# Side-chain substitutions in a minibinder for a Cryptosporangium regulator

The target is a winged helix-turn-helix transcriptional regulator from Cryptosporangium.

Target sequence: MLSETPDEDACAQVLGVISRIGNKWTMLVLGRLRTGPRHFGELRRSVTGISHRMLTLTLRDLEADGFVTRRADPPHVKYALTERGVRMLDSVLALAAIAIDKK

Starting binder: EEEEEEVNGFTKREYIFSTAAIIFFLMREFAEKRGIELSKEDKEEIADFALEVAERMYRRLRA

Every structure and effect described here comes from computational prediction, not from measurement.

## 1. Leu51→Phe/Arg60→Lys

Substituting Leu51→Phe/Arg60→Lys in the binder is predicted to benefit binding. Position 51, in helix 2, rests against target Leu95 before and after, and the larger ring may cover it better. Position 60 has no stable target contact either way. Binder Phe24 gains a contact with target Ile98, while binder Glu44 loses one. The pair becomes the current lead.

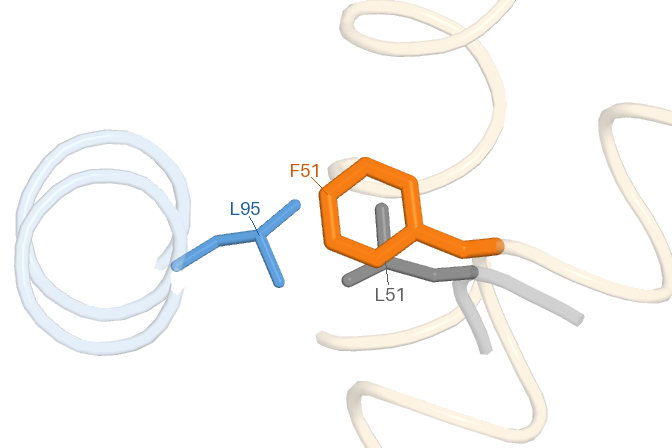
Leu51→Phe beside target Leu95, with the old side chain in gray, the new one in orange and target residues in blue. Dashes in these pictures mark polar contacts in a single prediction; the text follows the consensus of the predictions, so the two can differ.

## 2. Phe17→Ala/Ala21→Phe

With Phe17→Ala/Ala21→Phe, predicted affinity sinks far below the current lead's. In helix 1, Phe17 covers target Val92, Leu95 and Ala96, and Ala21 meets Val92. The candidate has no reliable modelled placement. Moving the ring one turn along may both uncover a hydrophobic patch and crowd a tight spot.

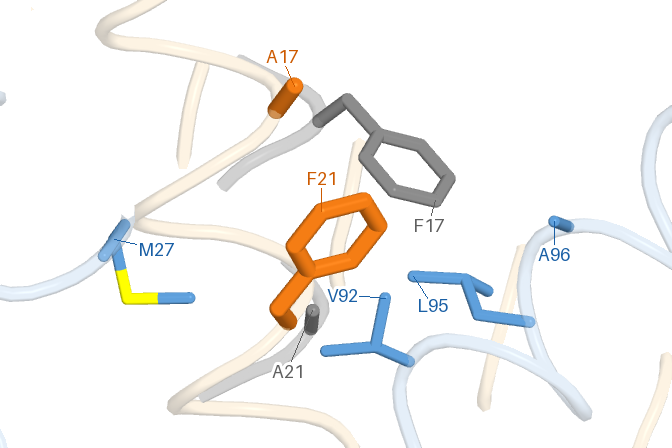
Phe17→Ala/Ala21→Phe with target Met27, Val92, Leu95 and Ala96.

## 3. Phe17→Val/Thr19→Leu

The binder receives Phe17→Val/Thr19→Leu, and its predicted grip loosens greatly. No trustworthy complex emerges. Valine is hydrophobic but probably too short to replace the ring, though the loss could also come from position 19, where threonine lies against target Ile18.

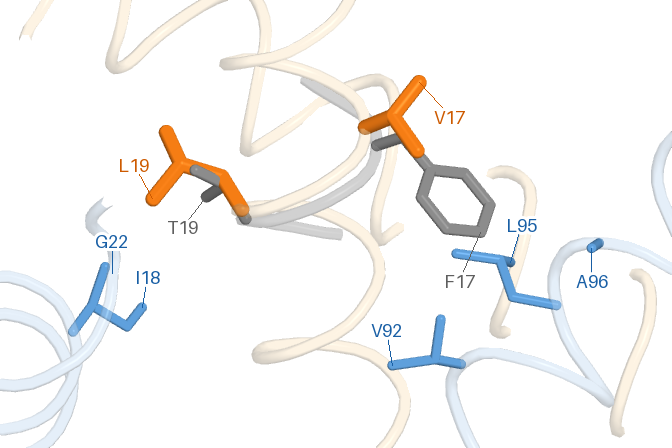
Phe17→Val/Thr19→Leu with target Ile18, Gly22, Val92, Leu95 and Ala96.

## 4. Ala20→Trp/Phe25→Thr

Placed in the current lead, Ala20→Trp/Phe25→Thr appears highly unfavorable to predicted binding. In helix 1, Ala20 only grazes target Leu95, whereas Phe25 nestles among target Phe67, Arg84, Arg87, Met88 and Ser91. The new binding geometry is uncertain. Threonine may leave that pocket underfilled, and tryptophan may not fit at 20.

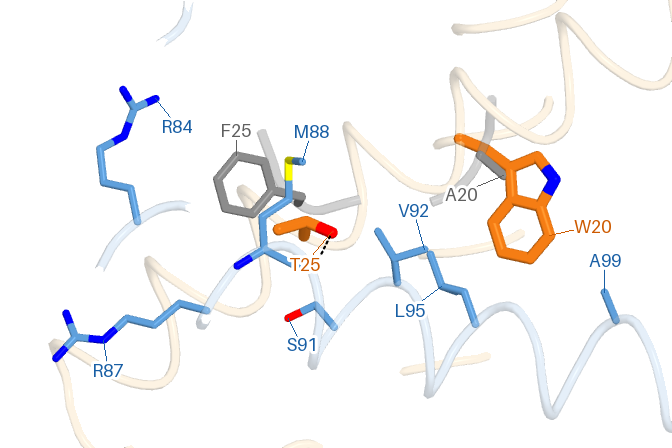
Ala20→Trp/Phe25→Thr with target residues including Arg84, Met88, Ser91 and Leu95.

## 5. Ala47→Gly/Phe51→Ala

For binding, Ala47→Gly/Phe51→Ala is computed to be very harmful. The original helix 2 residues meet target Ile98 and Leu95, respectively, and the candidate cannot be placed with confidence. Both substitutions remove nonpolar surface, and glycine may also destabilize the helix.

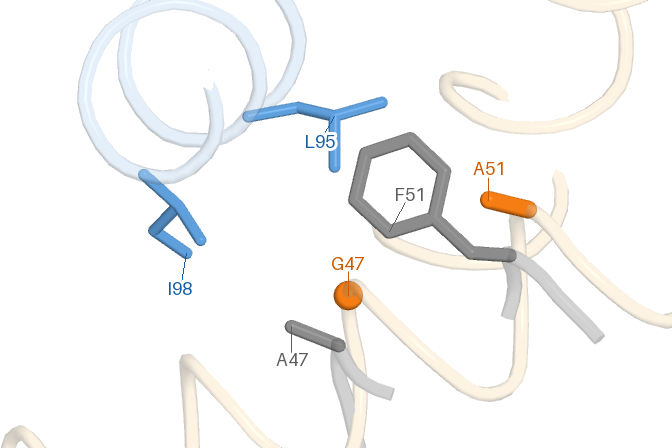
Ala47→Gly/Phe51→Ala with target Leu95 and Ile98.

## 6. Ser18→Trp

The Ser18→Trp candidate's predicted affinity rises above the current lead's. Serine, in helix 1, touches only target Met27. Tryptophan keeps that contact, reaches target Gly22, Leu30, Met88 and Val92, and hydrogen-bonds to the backbone of target Ile21. The indole seems well suited to a roomy hydrophobic pocket with a polar backbone at its edge.

Binder Glu14 also gains a salt bridge to target Lys24, while binder Ile22 loses touch with target Met27. This candidate becomes the current lead.

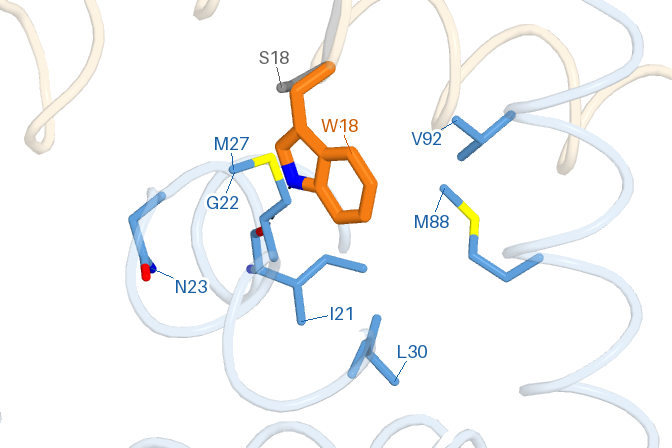
Ser18→Trp with target residues including Ile21, Met27, Leu30, Met88 and Val92.

## 7. Tyr15→Ser/Glu45→Phe

Introducing Tyr15→Ser/Glu45→Phe loosens the binder's predicted hold. Tyr15, in helix 1, brushes target Gly22, while serine makes no lasting contact. Neither residue at 45, in helix 2, engages the target steadily. The salt bridge from binder Glu14 to target Lys24 disappears, but these small differences do not clearly explain the decline.

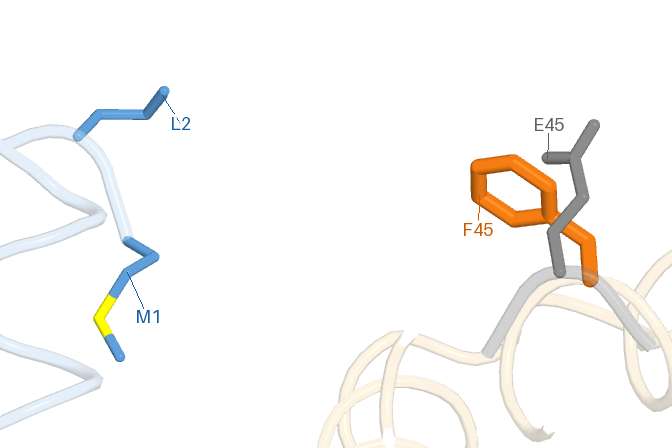
Glu45→Phe with target Met1 and Leu2.

## 8. Phe10→Leu/Lys43→Leu

In the model, Phe10→Leu/Lys43→Leu seems favorable to binding. Loop position 10 lies against target Asn23, Lys24 and Met27 with either side chain, and position 43, in helix 2, still only skims target Ile98. The contacts leave the gain unexplained. Binder Glu14 loses its salt bridge here too, so that bridge appears dispensable. Both leucines enter the current lead.

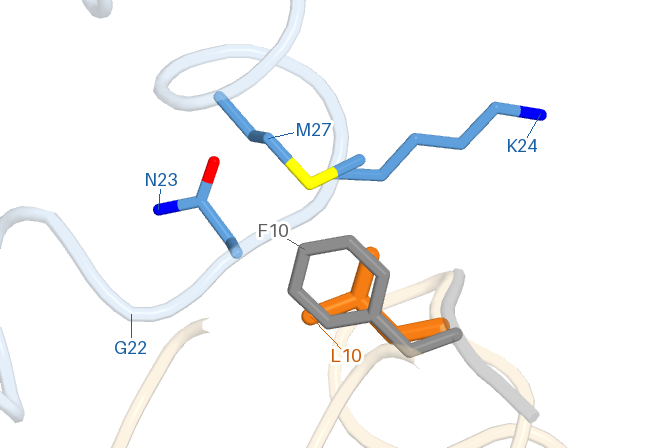
Phe10→Leu with target Gly22, Asn23, Lys24 and Met27.

## 9. Ala21→Ser/Asp42→Asn

For binding, Ala21→Ser/Asp42→Asn is predicted to be inconsequential. Serine meets target Val92 as alanine does, suggesting that another small residue fits here. Position 42, in helix 2, has no persistent target contact in either form. The current lead is retained.

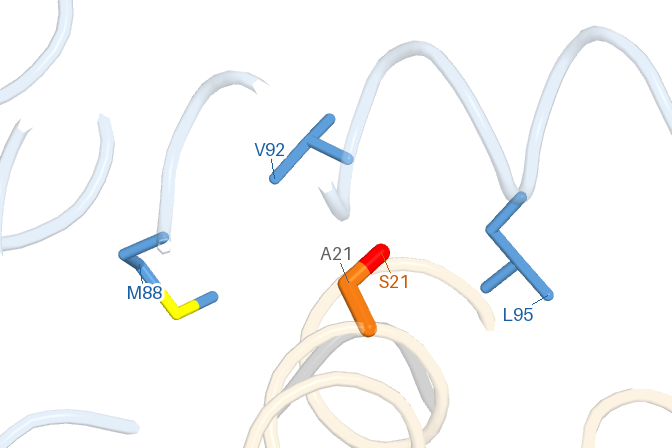
Ala21→Ser with target Met88, Val92 and Leu95.

## 10. Phe25→Tyr/Glu45→Ile

The computed affinity of Phe25→Tyr/Glu45→Ile falls well below that of the current lead. Tyrosine keeps all of phenylalanine's neighbors and adds a hydrogen bond to target Arg84, while position 45 remains unengaged. The contacts show no obvious defect. Possibly the hydroxyl costs more to bury or accommodate than its bond repays.

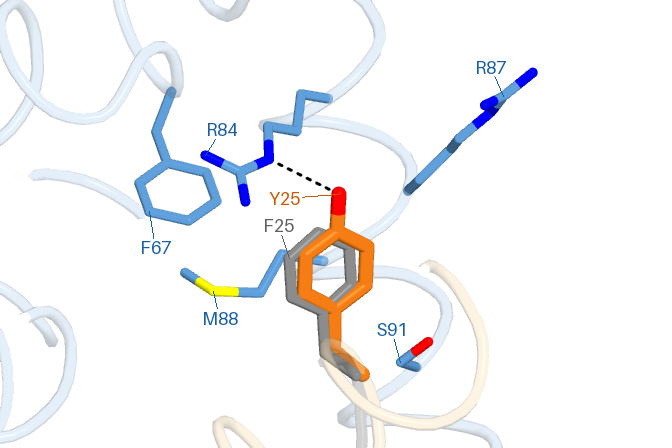
Phe25→Tyr with target Phe67, Arg84, Arg87, Met88 and Ser91.

## 11. Phe17→Leu/Phe24→Leu

The binder is altered by Phe17→Leu/Phe24→Leu, and its modelled grip weakens. Leu17 keeps target Leu95 but gives up Val92 and Ala96. Leu24, also in helix 1, keeps target Ser91 and Leu95 but gives up Ala94 and Ile98. Binder Phe25 and Arg28 lose their respective contact and hydrogen bond with target Ser91, although binder Trp18 picks up target Leu89. Broad rings seem to span this target helix better than leucines do.

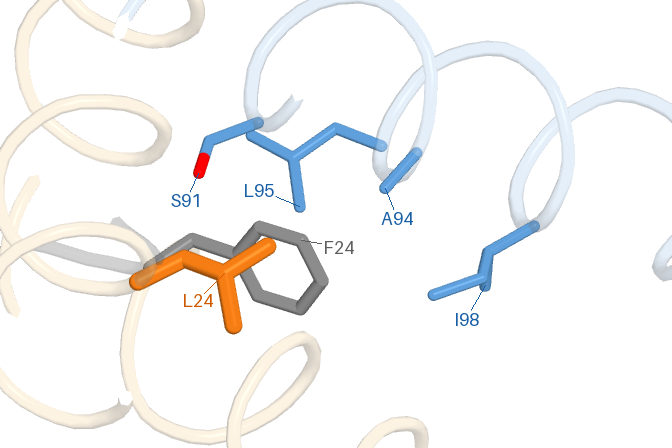
Phe24→Leu with target Ser91, Ala94, Leu95 and Ile98.

## 12. Trp18→Ala

In the current lead, Trp18→Ala appears strongly unfavorable to predicted binding. Alanine retains only target Met27, losing the backbone hydrogen bond and the rest of the pocket. Binder Leu10 also parts from target Met27. Like candidate 6, this single substitution isolates the value of the tryptophan.

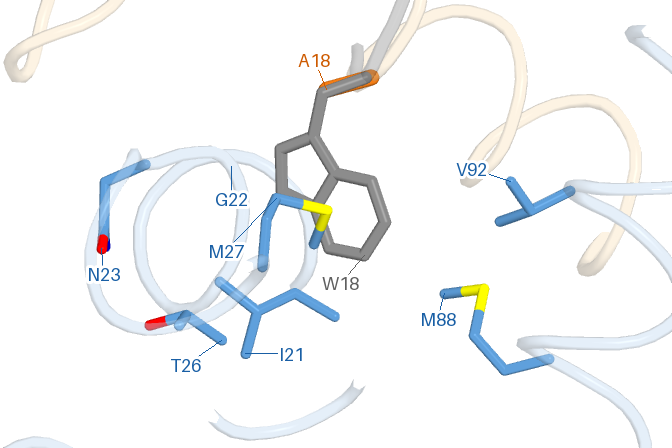
Trp18→Ala with target residues including Ile21, Gly22, Met27, Met88 and Val92.

## 13. Glu29→Tyr/Glu44→Pro

Binding is predicted to suffer badly from Glu29→Tyr/Glu44→Pro. Glu29, in helix 1, forms salt bridges with target Arg84 and Arg87, whereas neutral tyrosine just grazes Arg84. Glu44 lightly touches target Ile98 and Lys102, and Pro44 makes a backbone hydrogen bond to Lys102.

Elsewhere, binder Glu32 pairs with target Arg87 and binder Phe30 reaches target Gln13, while binder Phe24 loses target Ala94. The missing charge at 29, proline straining helix 2, or both could outweigh the new contacts.

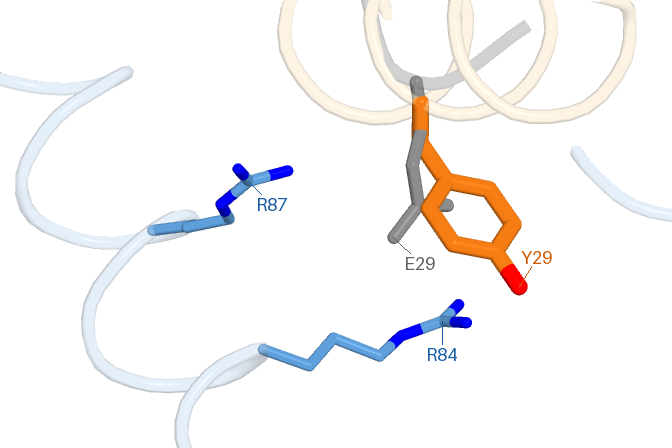
Glu29→Tyr with target Arg84 and Arg87.

## 14. Thr19→Ile/Leu61→Ala

With Thr19→Ile/Leu61→Ala, expected affinity climbs above the current lead's. Isoleucine keeps the contact with target Ile18 and extends to Gly22. It is branched like threonine but wholly nonpolar, which plausibly suits this surface. Position 61, in helix 2, has no steady target partner, though its contribution cannot be excluded. The pair is carried into the current lead.

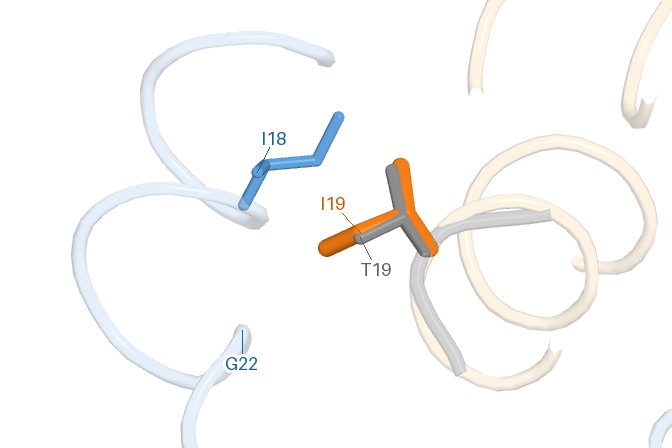
Thr19→Ile with target Ile18 and Gly22.

## 15. Gly9→Ser/Phe25→Tyr

Introducing Gly9→Ser/Phe25→Tyr greatly slackens the predicted grip. Loop position 9 stays in marginal contact with target Lys24. However, binder Asn8 loses its hydrogen bonds to the backbone of target Gly22 and Lys24, along with its contact with Asn23, perhaps because the loop needs glycine's flexibility. Tyr25 again bonds to target Arg84. Two large losses with different partners cast suspicion on tyrosine without isolating it.

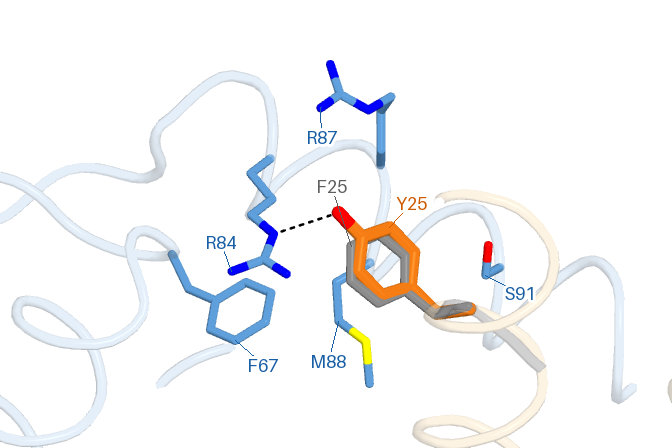
Phe25→Tyr with target Phe67, Arg84, Arg87, Met88 and Ser91.

## 16. Leu10→Val/Leu43→Val

In the model, Leu10→Val/Leu43→Val seems very unfavorable to binding. Val10 keeps target Lys24 and Met27 but loses Asn23, and position 43 remains barely in reach of target Ile98. Binder Asn8 loses the same interactions as in candidate 15. Valine may be too short to seat the loop as leucine or phenylalanine can, and it is also a poorer helix former at 43.

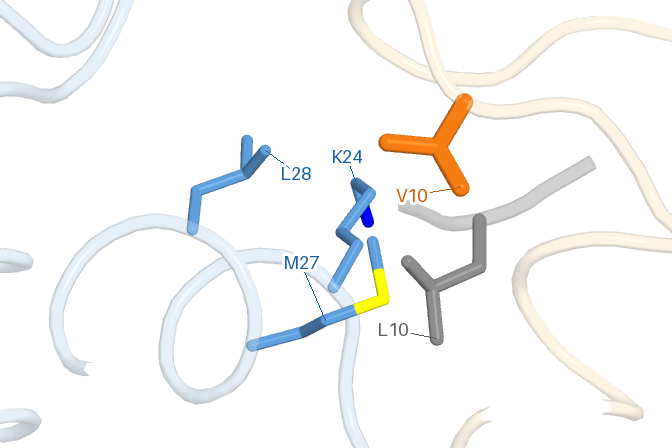
Leu10→Val with target Lys24, Met27 and Leu28, the old binder being superimposed on the new pose.

## What the predictions favor

The best design is candidate 14, which combines Phe10→Leu/Ser18→Trp/Thr19→Ile/Lys43→Leu/Leu51→Phe/Arg60→Lys/Leu61→Ala. It is predicted to bind far better than the starting binder, with a confidently modelled interface.

Final binder: EEEEEEVNGLTKREYIFWIAAIIFFLMREFAEKRGIELSKEDLEEIADFAFEVAERMYRKARA

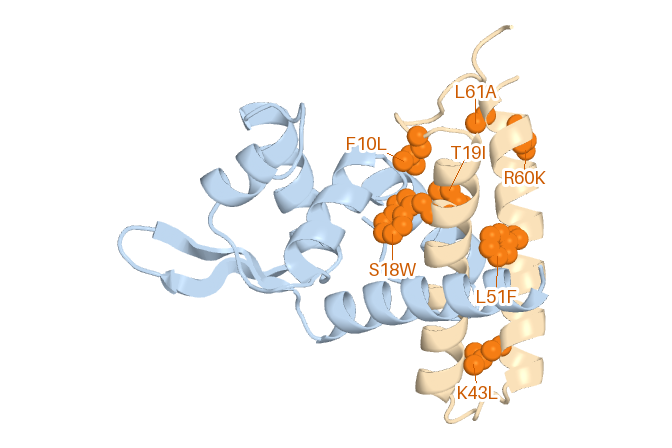
The final complex, with the target in pale blue, the binder in pale orange and side chains that differ from the start as orange spheres.

The predictions favor a largely hydrophobic interface centered on binder helix 1. The clearest preference is tryptophan at 18, filling the pocket around target Met27, Leu30, Met88 and Val92 while bonding to the backbone of Ile21. Evidence elsewhere comes from paired substitutions. It supports phenylalanine at binder positions 17, 24 and 51 around target Leu95, and at 25 near target Phe67 and Met88. It also supports isoleucine at binder position 19 and a small residue at 21.

At the edges, the predictions favor an acidic binder residue at 29 facing target Arg84 and Arg87, and a binder loop with Gly9 and Leu10 that lets Asn8 bond to the target backbone. They argue against shrinking the aromatic anchors, adding bulk at 20 or 21, placing tyrosine at 25, or putting glycine or proline into helix 2.